The target is a thioredoxin-dependent peroxiredoxin from Flavobacteriales.

Target sequence: MQKMLEKGDQIPDVAGIDQNGKEIRLEQFRGKKLVIFFYPKASTPGCTKEACNLNDYRQELERFGYQIIGVSADSVKRQKNFSDKYEFQYPLIADENKEIIQAFGVWGPKKFMGKEYEGIHRTTFLVDENGIIEEVIKNVKTKEHAQQILNQ

Starting minibinder sequence: VDFTEAELAEVPEPSHPGNPYPVKIVRDFLRQGIRNGVSDEERREAIEAVQKALASAESDEPVEGVELIDLDAEEMELMRRVLRILKSR

Folding the sequences together gives this model.
């Protein structure tokens, strides 16, 4: 079981395929800051609010040096449908095998009706230009997530 | 018999299920009710959990001490059907 990465950790050298079939390797973002947000499931209201808010403020985040990457275990097709509907201007990684999700340690137990199941815990990592995690945001405010990030 | 096979059939598995996923849990609850029945307390607790899942899916803020459940539009519709079934008794 992989522990959640924390402030001061270097992000892992991992890659995935985005909604357009393009390989996105995290190492390629050296020299730029990253917002890496993990969301439980594409096209759900909470994930939609979060992703739309980040998209609406994408240029402001860029002025502070941030590039944005979203990650979930949804298929390329589901990520594409999600991205096309809302015209997201950043990659959504289809991490079906959970390689990136587990490397960041955001896969874990959830409960419903007293029964345990596993899933992604909504988490955002703020990464500096050298690939070092500077903040981990676990209590994501989906409607105000960009403001939450900029107030760190 | 607390639920019927027809009622279970109204709550099919979603087209793109997770692994595992909340709709499976409510389907298992309905099956338990068909086979063995459920207590009034179990029914009440199920109603509350499904209501919270639907409210959580629409929430803008984290709720302290409550596991947030992300449901897509298909799953939310299935949960609404479950809620109707649970309340019909």
């Amino acid at each position: 079981m992989q522990k959640m990465l924390e402030k001061g950790d270097q992000i892992p050298d991992v890659a995935g395929i985005d909604q357009n079939g393009k390989e996105i390797r995290l190492e390629q973002f050296r020299g730029k800051k990253l917002v890496i947000f993990f969301y439980p499931k594409a096209s759900t209201p909470g994930c939609t609010k979060e992703a739309c808010n980040l998209n609406d403020y994408r240029q402001e985040l860029e002025r502070f040096g941030y590039q944005i990457i979203g990650v979930s275990a949804d298929s390329v097709k589901r990520q594409k449908n999600f991205s096309d509907k809302y015209e997201f201007q950043y990659p959504l990684i289809a991490d079906e095998n959970k390689e990136i999700i587990q490397a960041f340690g955001v896969w874990g137990p959830k409960k419903f009706m007293g029964k345990e199941y596993e899933g992604i815990h909504r988490t955002t990592f703020l990464v500096d230009e050298n690939g070092i995690i500077e903040e981990v945001i676990k209590n994501v405010k989906t409607k105000e997530h960009a403001q939450q990030i900029l107030n760190q | 018999v607390d639920f019927t096979e027809a009622e279970l059939a109204e709550v099919p598995e979603p087209s793109h299920p997770g692994n595992p996923y909340p709709v499976k849990i409510v389907r298992d609850f309905l099956r338990q009710g068909i086979r063995n029945g459920v207590s009034d307390e179990e029914r009440r607790e199920a109603i509350e959990a499904v209501q919270k899942a639907l409210a959580s899916a629409e929430s803008d803020e984290p709720v302290e001490g409550v596991e947030l459940i992300d449901l897509d539009a298909e799953e939310m519709e299935l949960m609404r059907r479950v809620l109707r079934i649970l309340k019909s008794r």

All structures and outcomes described here are computational predictions, and none is a laboratory measurement.

The first design makes the substitution S59E in helix 3 of the binder, where Ser59 only grazes target Lys49 and Thr142. Computed against the starting sequence, which serves as the baseline, S59E is about flat for binding. The glutamate brushes Lys49 without forming a salt bridge, which may be why the complementary charge adds little. The baseline is unchanged.

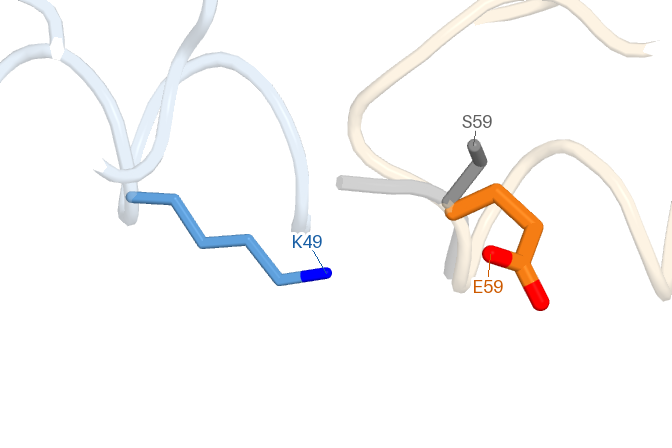
S59E is shown beside target Lys49, with the old side chain in gray, the new one in orange and the target residue in blue. Only one of the repeated predictions is pictured each time, with dashes for its possible hydrogen bonds; the description keeps to bonds found in a majority of the models.

In helix 4, M76F replaces a methionine that rests against target Pro45. This substitution is predicted to impair binding and is not kept. Phe76 finds no stable contact with the target, and binder Asp72 loses its salt bridge to target Arg78. A flexible methionine may settle against the proline in a way that a rigid aromatic ring cannot.

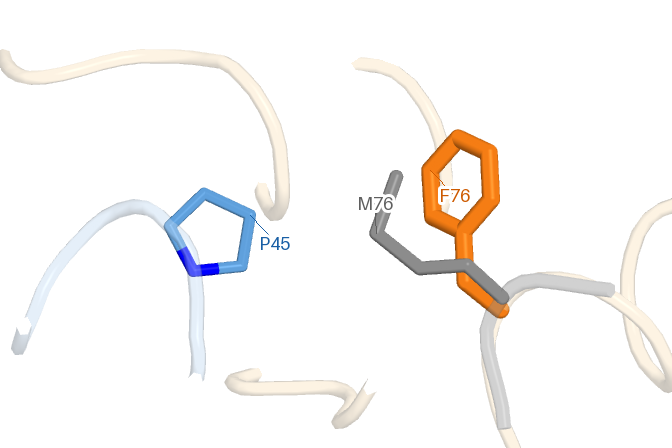
M76F is shown with target Pro45.

I25E alters helix 2, where Ile25 lies against target Phe112, Met113, Lys115 and Tyr117. Evaluated for its effect on binding, it is predicted to be unfavorable. Glu25 retains only Phe112 and Lys115. Elsewhere, binder Pro22 parts from Tyr117 and binder Asp72 loses its salt bridge to target Arg78, although binder Val26 and Asp60 gain contacts. The likely cost is a charge placed on a largely nonpolar surface, and isoleucine is retained.

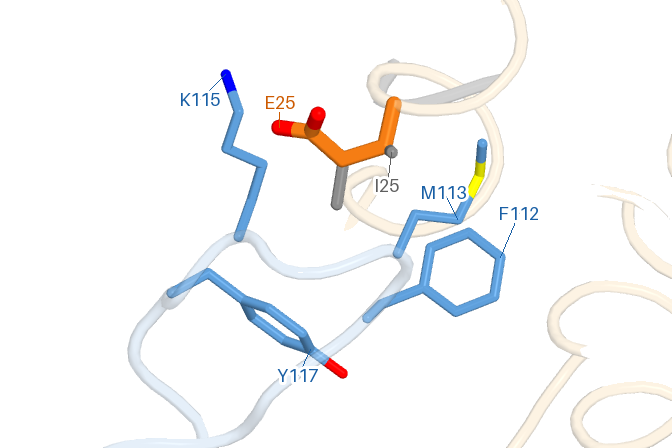
I25E is shown with target Phe112, Met113, Lys115 and Tyr117.

A46M lengthens a helix 3 side chain that makes only glancing contact with target Met113. As modelled, it leaves the binder holding the target less tightly. Met46 does pack against Met113, but binder Ile25 and Phe29 lose that residue, and binder Met79 leaves target Phe112 as binder Ala49 reaches it. The methionine seems to displace existing packing, and the baseline stands.

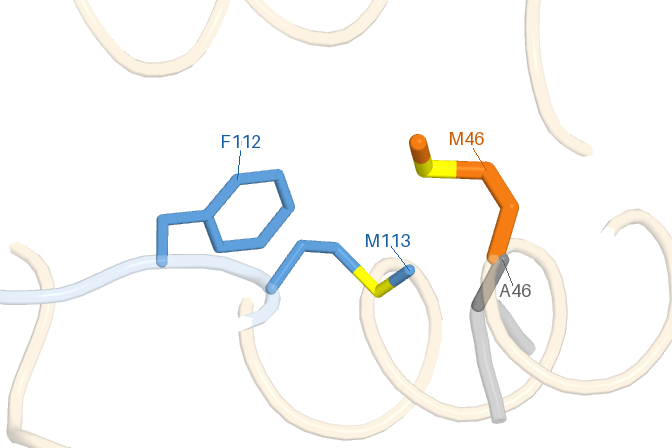
A46M is shown with target Phe112 and Met113.

L71K changes a binder loop residue that lightly touches target Thr44 and Pro45. In the prediction, it appears to impair binding to the target severely and is set aside. Lys71 lies against target Gly46, and the whole binder shifts. Binder Glu67 gains a salt bridge to target Arg122, but binder Ala53 and Ile69 come away from target Phe112, and binder Asp72 loses its salt bridge to target Lys41. Despite its sparse contacts, the leucine may hold this loop in a shape that suits the target.

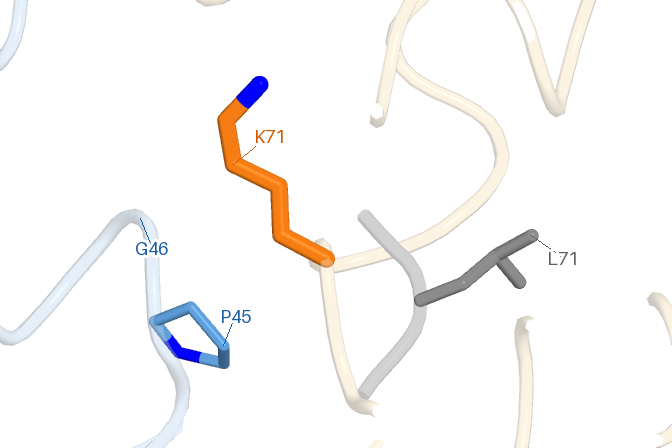
L71K is shown with target Pro45 and Gly46, with the old binder superimposed on the new pose.

E67K reverses a charge in the same loop, where Glu67 sits against target Lys110 and Lys111. With this substitution, the complex is expected to form about as readily as before. Lys67 contacts target His121 instead. The glutamate forms no salt bridge in the baseline, so one modest contact may simply replace another. The substitution is not carried forward.

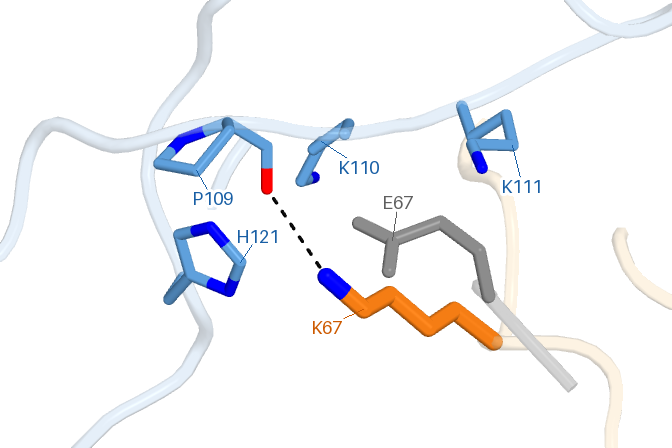
E67K is shown with target Pro109, Lys110, Lys111 and His121.

A49W places a tryptophan in helix 3, where binder Ala49 contacts target Met113. Computed against the baseline, it is negative for binding. Trp49 reaches both Phe112 and Met113 of the target, while the salt bridge from binder Asp72 to target Lys41 is lost. The bulky ring may disturb how the rest of the binder sits, and alanine is retained.

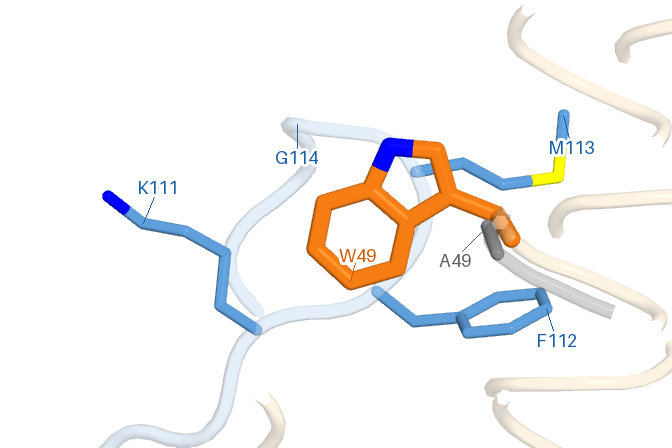
A49W is shown with target Lys111, Phe112, Met113 and Gly114.

P20S falls in the loop before helix 2, where Pro20 leans on target Tyr117. The substitution is predicted to improve binding. Ser20 itself only skims target Lys41, but neighboring binder Asn19 now packs against that lysine and forms a backbone hydrogen bond with it. Binder Ala49 loses its packing with target Met113, and binder Asp72 its salt bridge to Lys41. Removing the proline ring plausibly frees the backbone to make the new hydrogen bond. This design becomes the baseline.

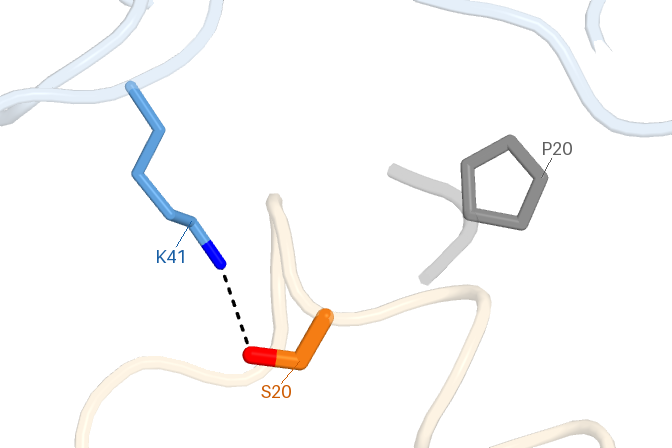
P20S is shown with target Lys41, with the old binder superimposed on the new pose.

Y21G removes a helix 2 side chain that lies against target Tyr117. Evaluated on the P20S baseline, its predicted effect on binding is roughly neutral. Gly21 scarcely reaches Tyr117, binder Ala49 picks up target Phe112, and binder Asn19 loses its packing and hydrogen bond with target Lys41. These changes may offset one another, and the baseline is unchanged.

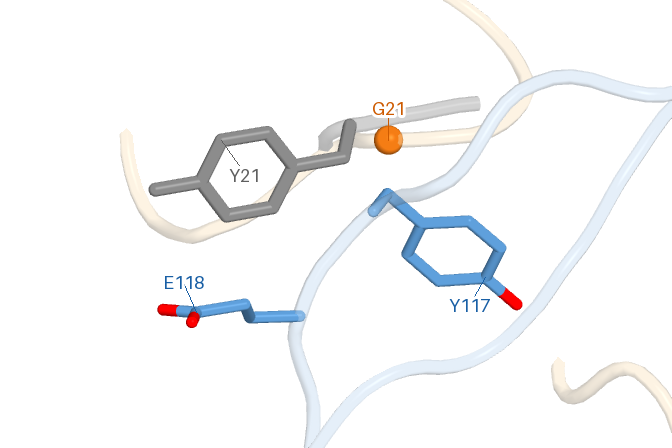
Y21G is shown with target Tyr117 and Glu118.

E48A shortens a helix 3 residue that has no persistent contact with the target. As computed, it appears to have essentially no effect on binding and is not adopted. Ala48 likewise makes no lasting contact, as expected for a position outside the interface.

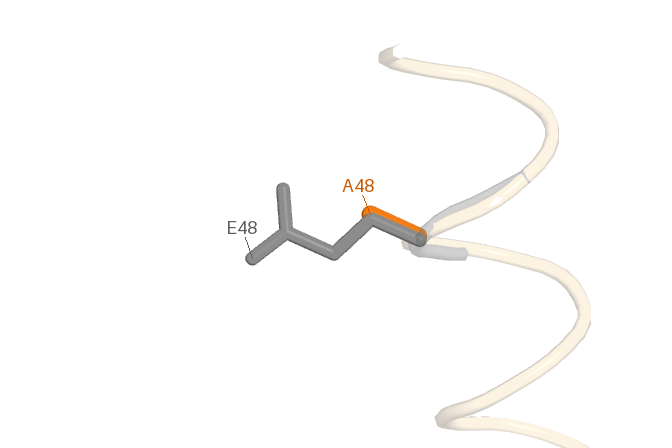
E48A is shown with no target residue near enough to draw.

D60G removes a binder loop side chain that packs and forms salt bridges with target Lys49 and Lys143, and hydrogen-bonds to target Thr142. If the binder carries D60G, its complex with the target is predicted to form more readily. Gly60 makes only a backbone hydrogen bond to Thr142, so the contacts alone do not explain the gain. Glycine may let the loop lie against the target with less crowding or strain. The baseline now carries P20S and D60G.

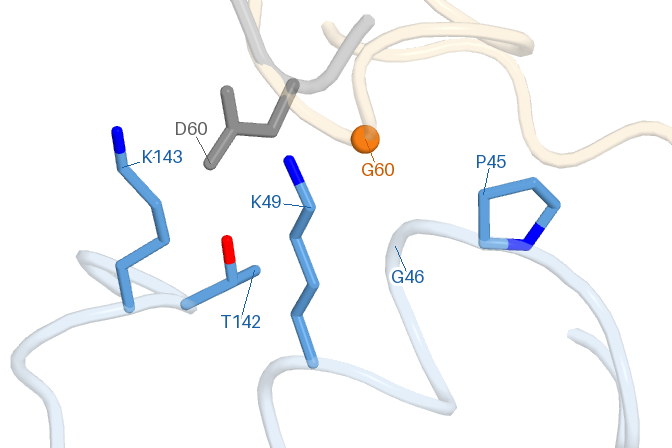
D60G is shown with target Pro45, Gly46, Lys49, Thr142 and Lys143.

E61S changes the adjacent loop residue, which in this baseline hydrogen-bonds to target Thr142. The computed comparison is about flat for binding. Ser61 gives up that bond and only brushes target Lys143, suggesting that the bond contributes little. Glutamate is retained.

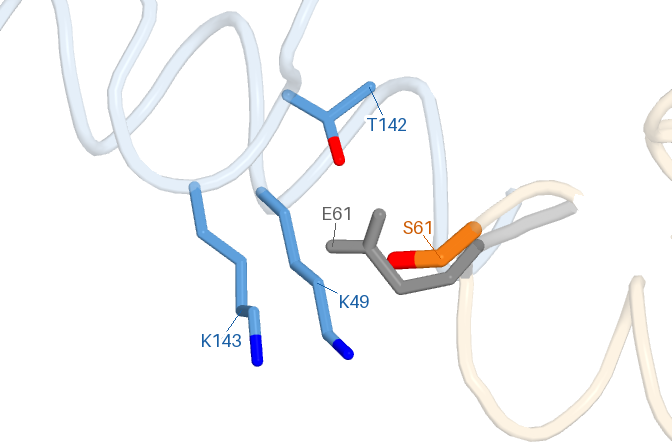
E61S is shown with target Lys49, Thr142 and Lys143.

A49K alters helix 3, where binder Ala49 now makes only marginal contact with target Phe112 and Met113. It is expected to make little difference to binding and is not kept. The new lysine packs against Met113, and binder His16 gains a hydrogen bond to target Arg78. A slender, flexible side chain may fit here more easily than tryptophan, although the two are tested on different baselines.

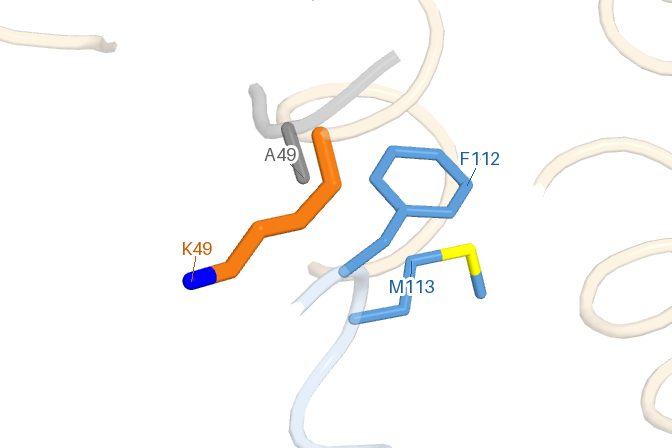
A49K is shown with target Phe112 and Met113.

Y21G is next made on the baseline carrying P20S and D60G, in which binder Tyr21 still rests against target Tyr117. Evaluated in this setting, it is predicted to be favorable for binding. Gly21 again has little contact with Tyr117, but this time there is no accompanying loss at binder Asn19. The contacts offer no clear source for the gain, though the differing outcomes suggest that it depends on D60G. Y21G joins the baseline.

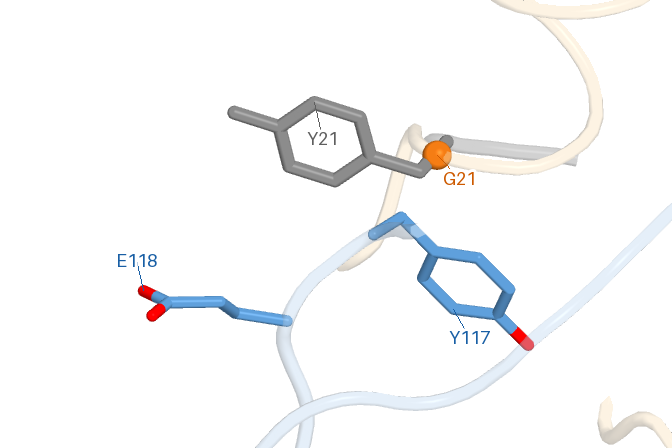
Y21G is shown beside target Tyr117 and Glu118.

E61L replaces the loop glutamate, which now forms salt bridges with target Lys49 and Lys143 and packs against the latter. As modelled, it leaves the binder holding the target about as tightly. Leu61 lies against both lysines, binder Ala49 gains target Met113, and binder Leu68 gains target Gly46, while binder Ser59 loses its backbone hydrogen bond to target Lys49. Nonpolar packing may compensate for the lost polar contacts. The baseline stands.

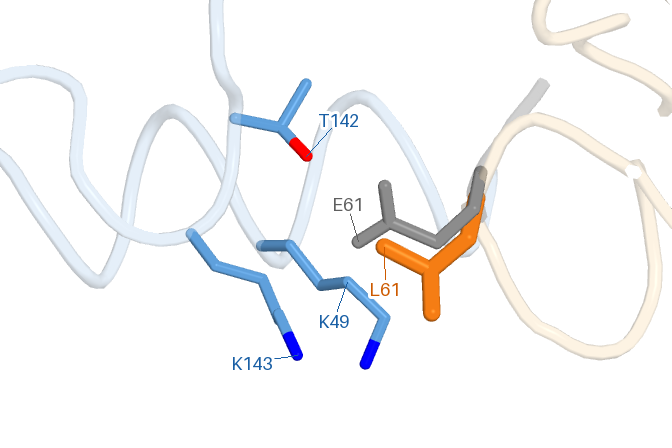
E61L is shown with target Lys49, Thr142 and Lys143.

N19H changes the binder loop residue that forms a backbone hydrogen bond with target Lys41. It appears to have no appreciable effect on predicted binding, and asparagine is retained. His19 only grazes Lys41. The hydrogen bond thus seems dispensable in this baseline, which cautions against treating it as the whole explanation for P20S.

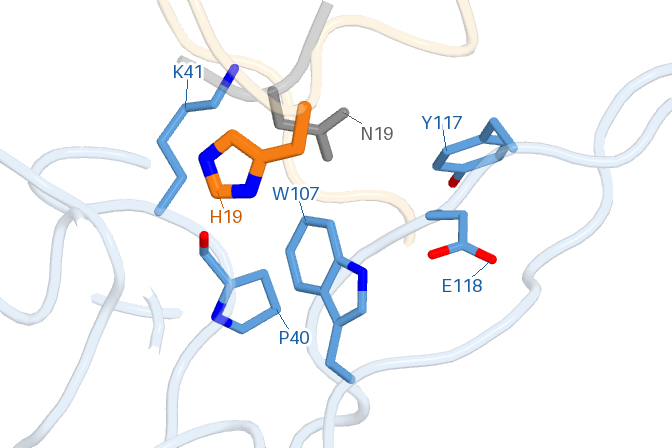
N19H is shown with target Pro40, Lys41, Trp107, Tyr117 and Glu118.

G60W adds a large side chain where the loop glycine lightly touches target Pro45, Gly46, Lys49 and Thr142. With this substitution, the complex is expected to form less readily. Trp60 packs against target Gly46, Lys49, Arg122 and Thr142 and hydrogen-bonds to the threonine. However, binder Ser59 and Glu61 lose their polar contacts with Lys49, and Glu61 no longer packs against target Lys143. The ring probably crowds the loop, consistent with the earlier preference for glycine over aspartate. Glycine is retained.

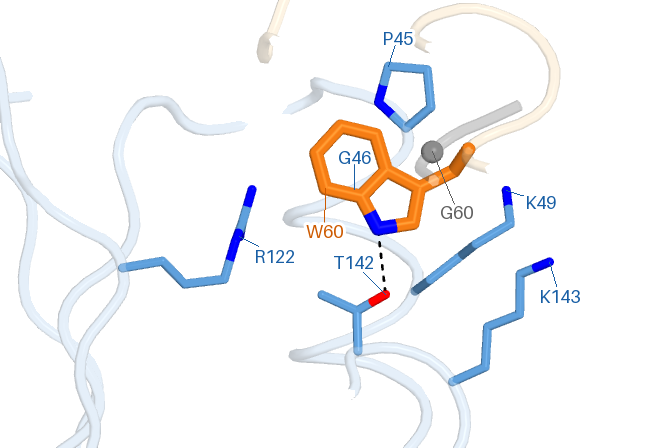
G60W is shown with target Pro45, Gly46, Lys49, Arg122, Thr142 and Lys143.

E61Q removes the charge from the loop glutamate that pairs with target Lys49 and Lys143. Computed against the baseline, it is about flat for binding and is not adopted. Gln61 keeps only a faint contact with Lys143, and binder Ser59 loses its backbone hydrogen bond to Lys49. Together with the serine and leucine designs, this suggests that position 61 does not need a charge.

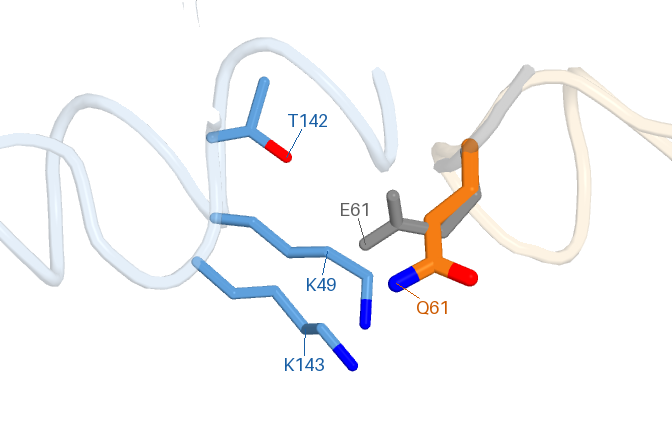
E61Q is shown with target Lys49, Thr142 and Lys143.

The best design overall carries P20S, Y21G and D60G. It is predicted to bind far better than the starting sequence, and its interface is modelled with confidence.

Final sequence: VDFTEAELAEVPEPSHPGNSGPVKIVRDFLRQGIRNGVSDEERREAIEAVQKALASAESGEPVEGVELIDLDAEEMELMRRVLRILKSR

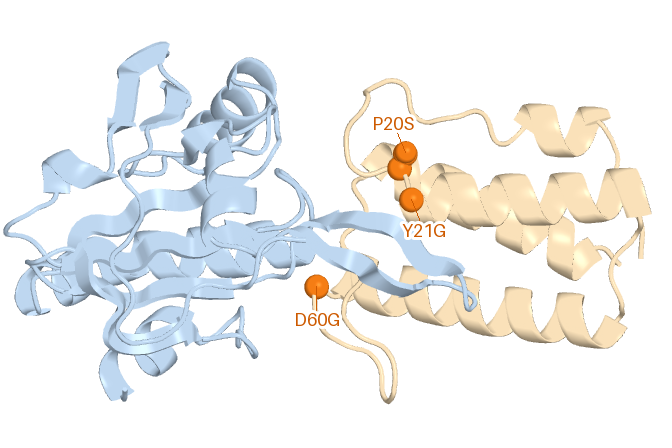
The final complex is shown with the target in pale blue, the binder in pale orange and the side chains that differ from the start as orange spheres.

The predictions favor a binder that covers target Phe112, Met113 and Tyr117 with nonpolar side chains. Binder Pro22, Ile25, Val26 and Phe29 supply these from helix 2, while Ala53, Ile69 and Met79 also close around target Phe112. At target Pro45, binder Met76 is preferred to phenylalanine, and nearby binder Leu71 is strongly preferred to lysine despite having little direct contact.

The polar part of the modelled interface pairs acidic binder residues with basic target residues. Binder Asp70 forms a salt bridge with target Arg122, hydrogen-bonds to target Thr44 and lies against target Pro40 and Cys47. Binder Glu75 and Asp72 meet target Lys41, and binder His16 rests on target Arg78. These binder positions are not varied, so their importance is inferred from structure alone. A salt bridge need not be essential, as binder position 61 accepts serine, leucine or glutamine.

Around these contacts, the predictions favor small binder residues: serine at position 20, glycine at 60 and, once both are present, glycine at 21. They disfavor a negative charge at 25, lysine at 71, methionine at 46 and large aromatic rings at 49, 60 and 76. At positions 46, 49 and 60, the disfavored side chains gain contacts of their own while costing contacts elsewhere, so added bulk is best judged by its predicted effect on the whole interface.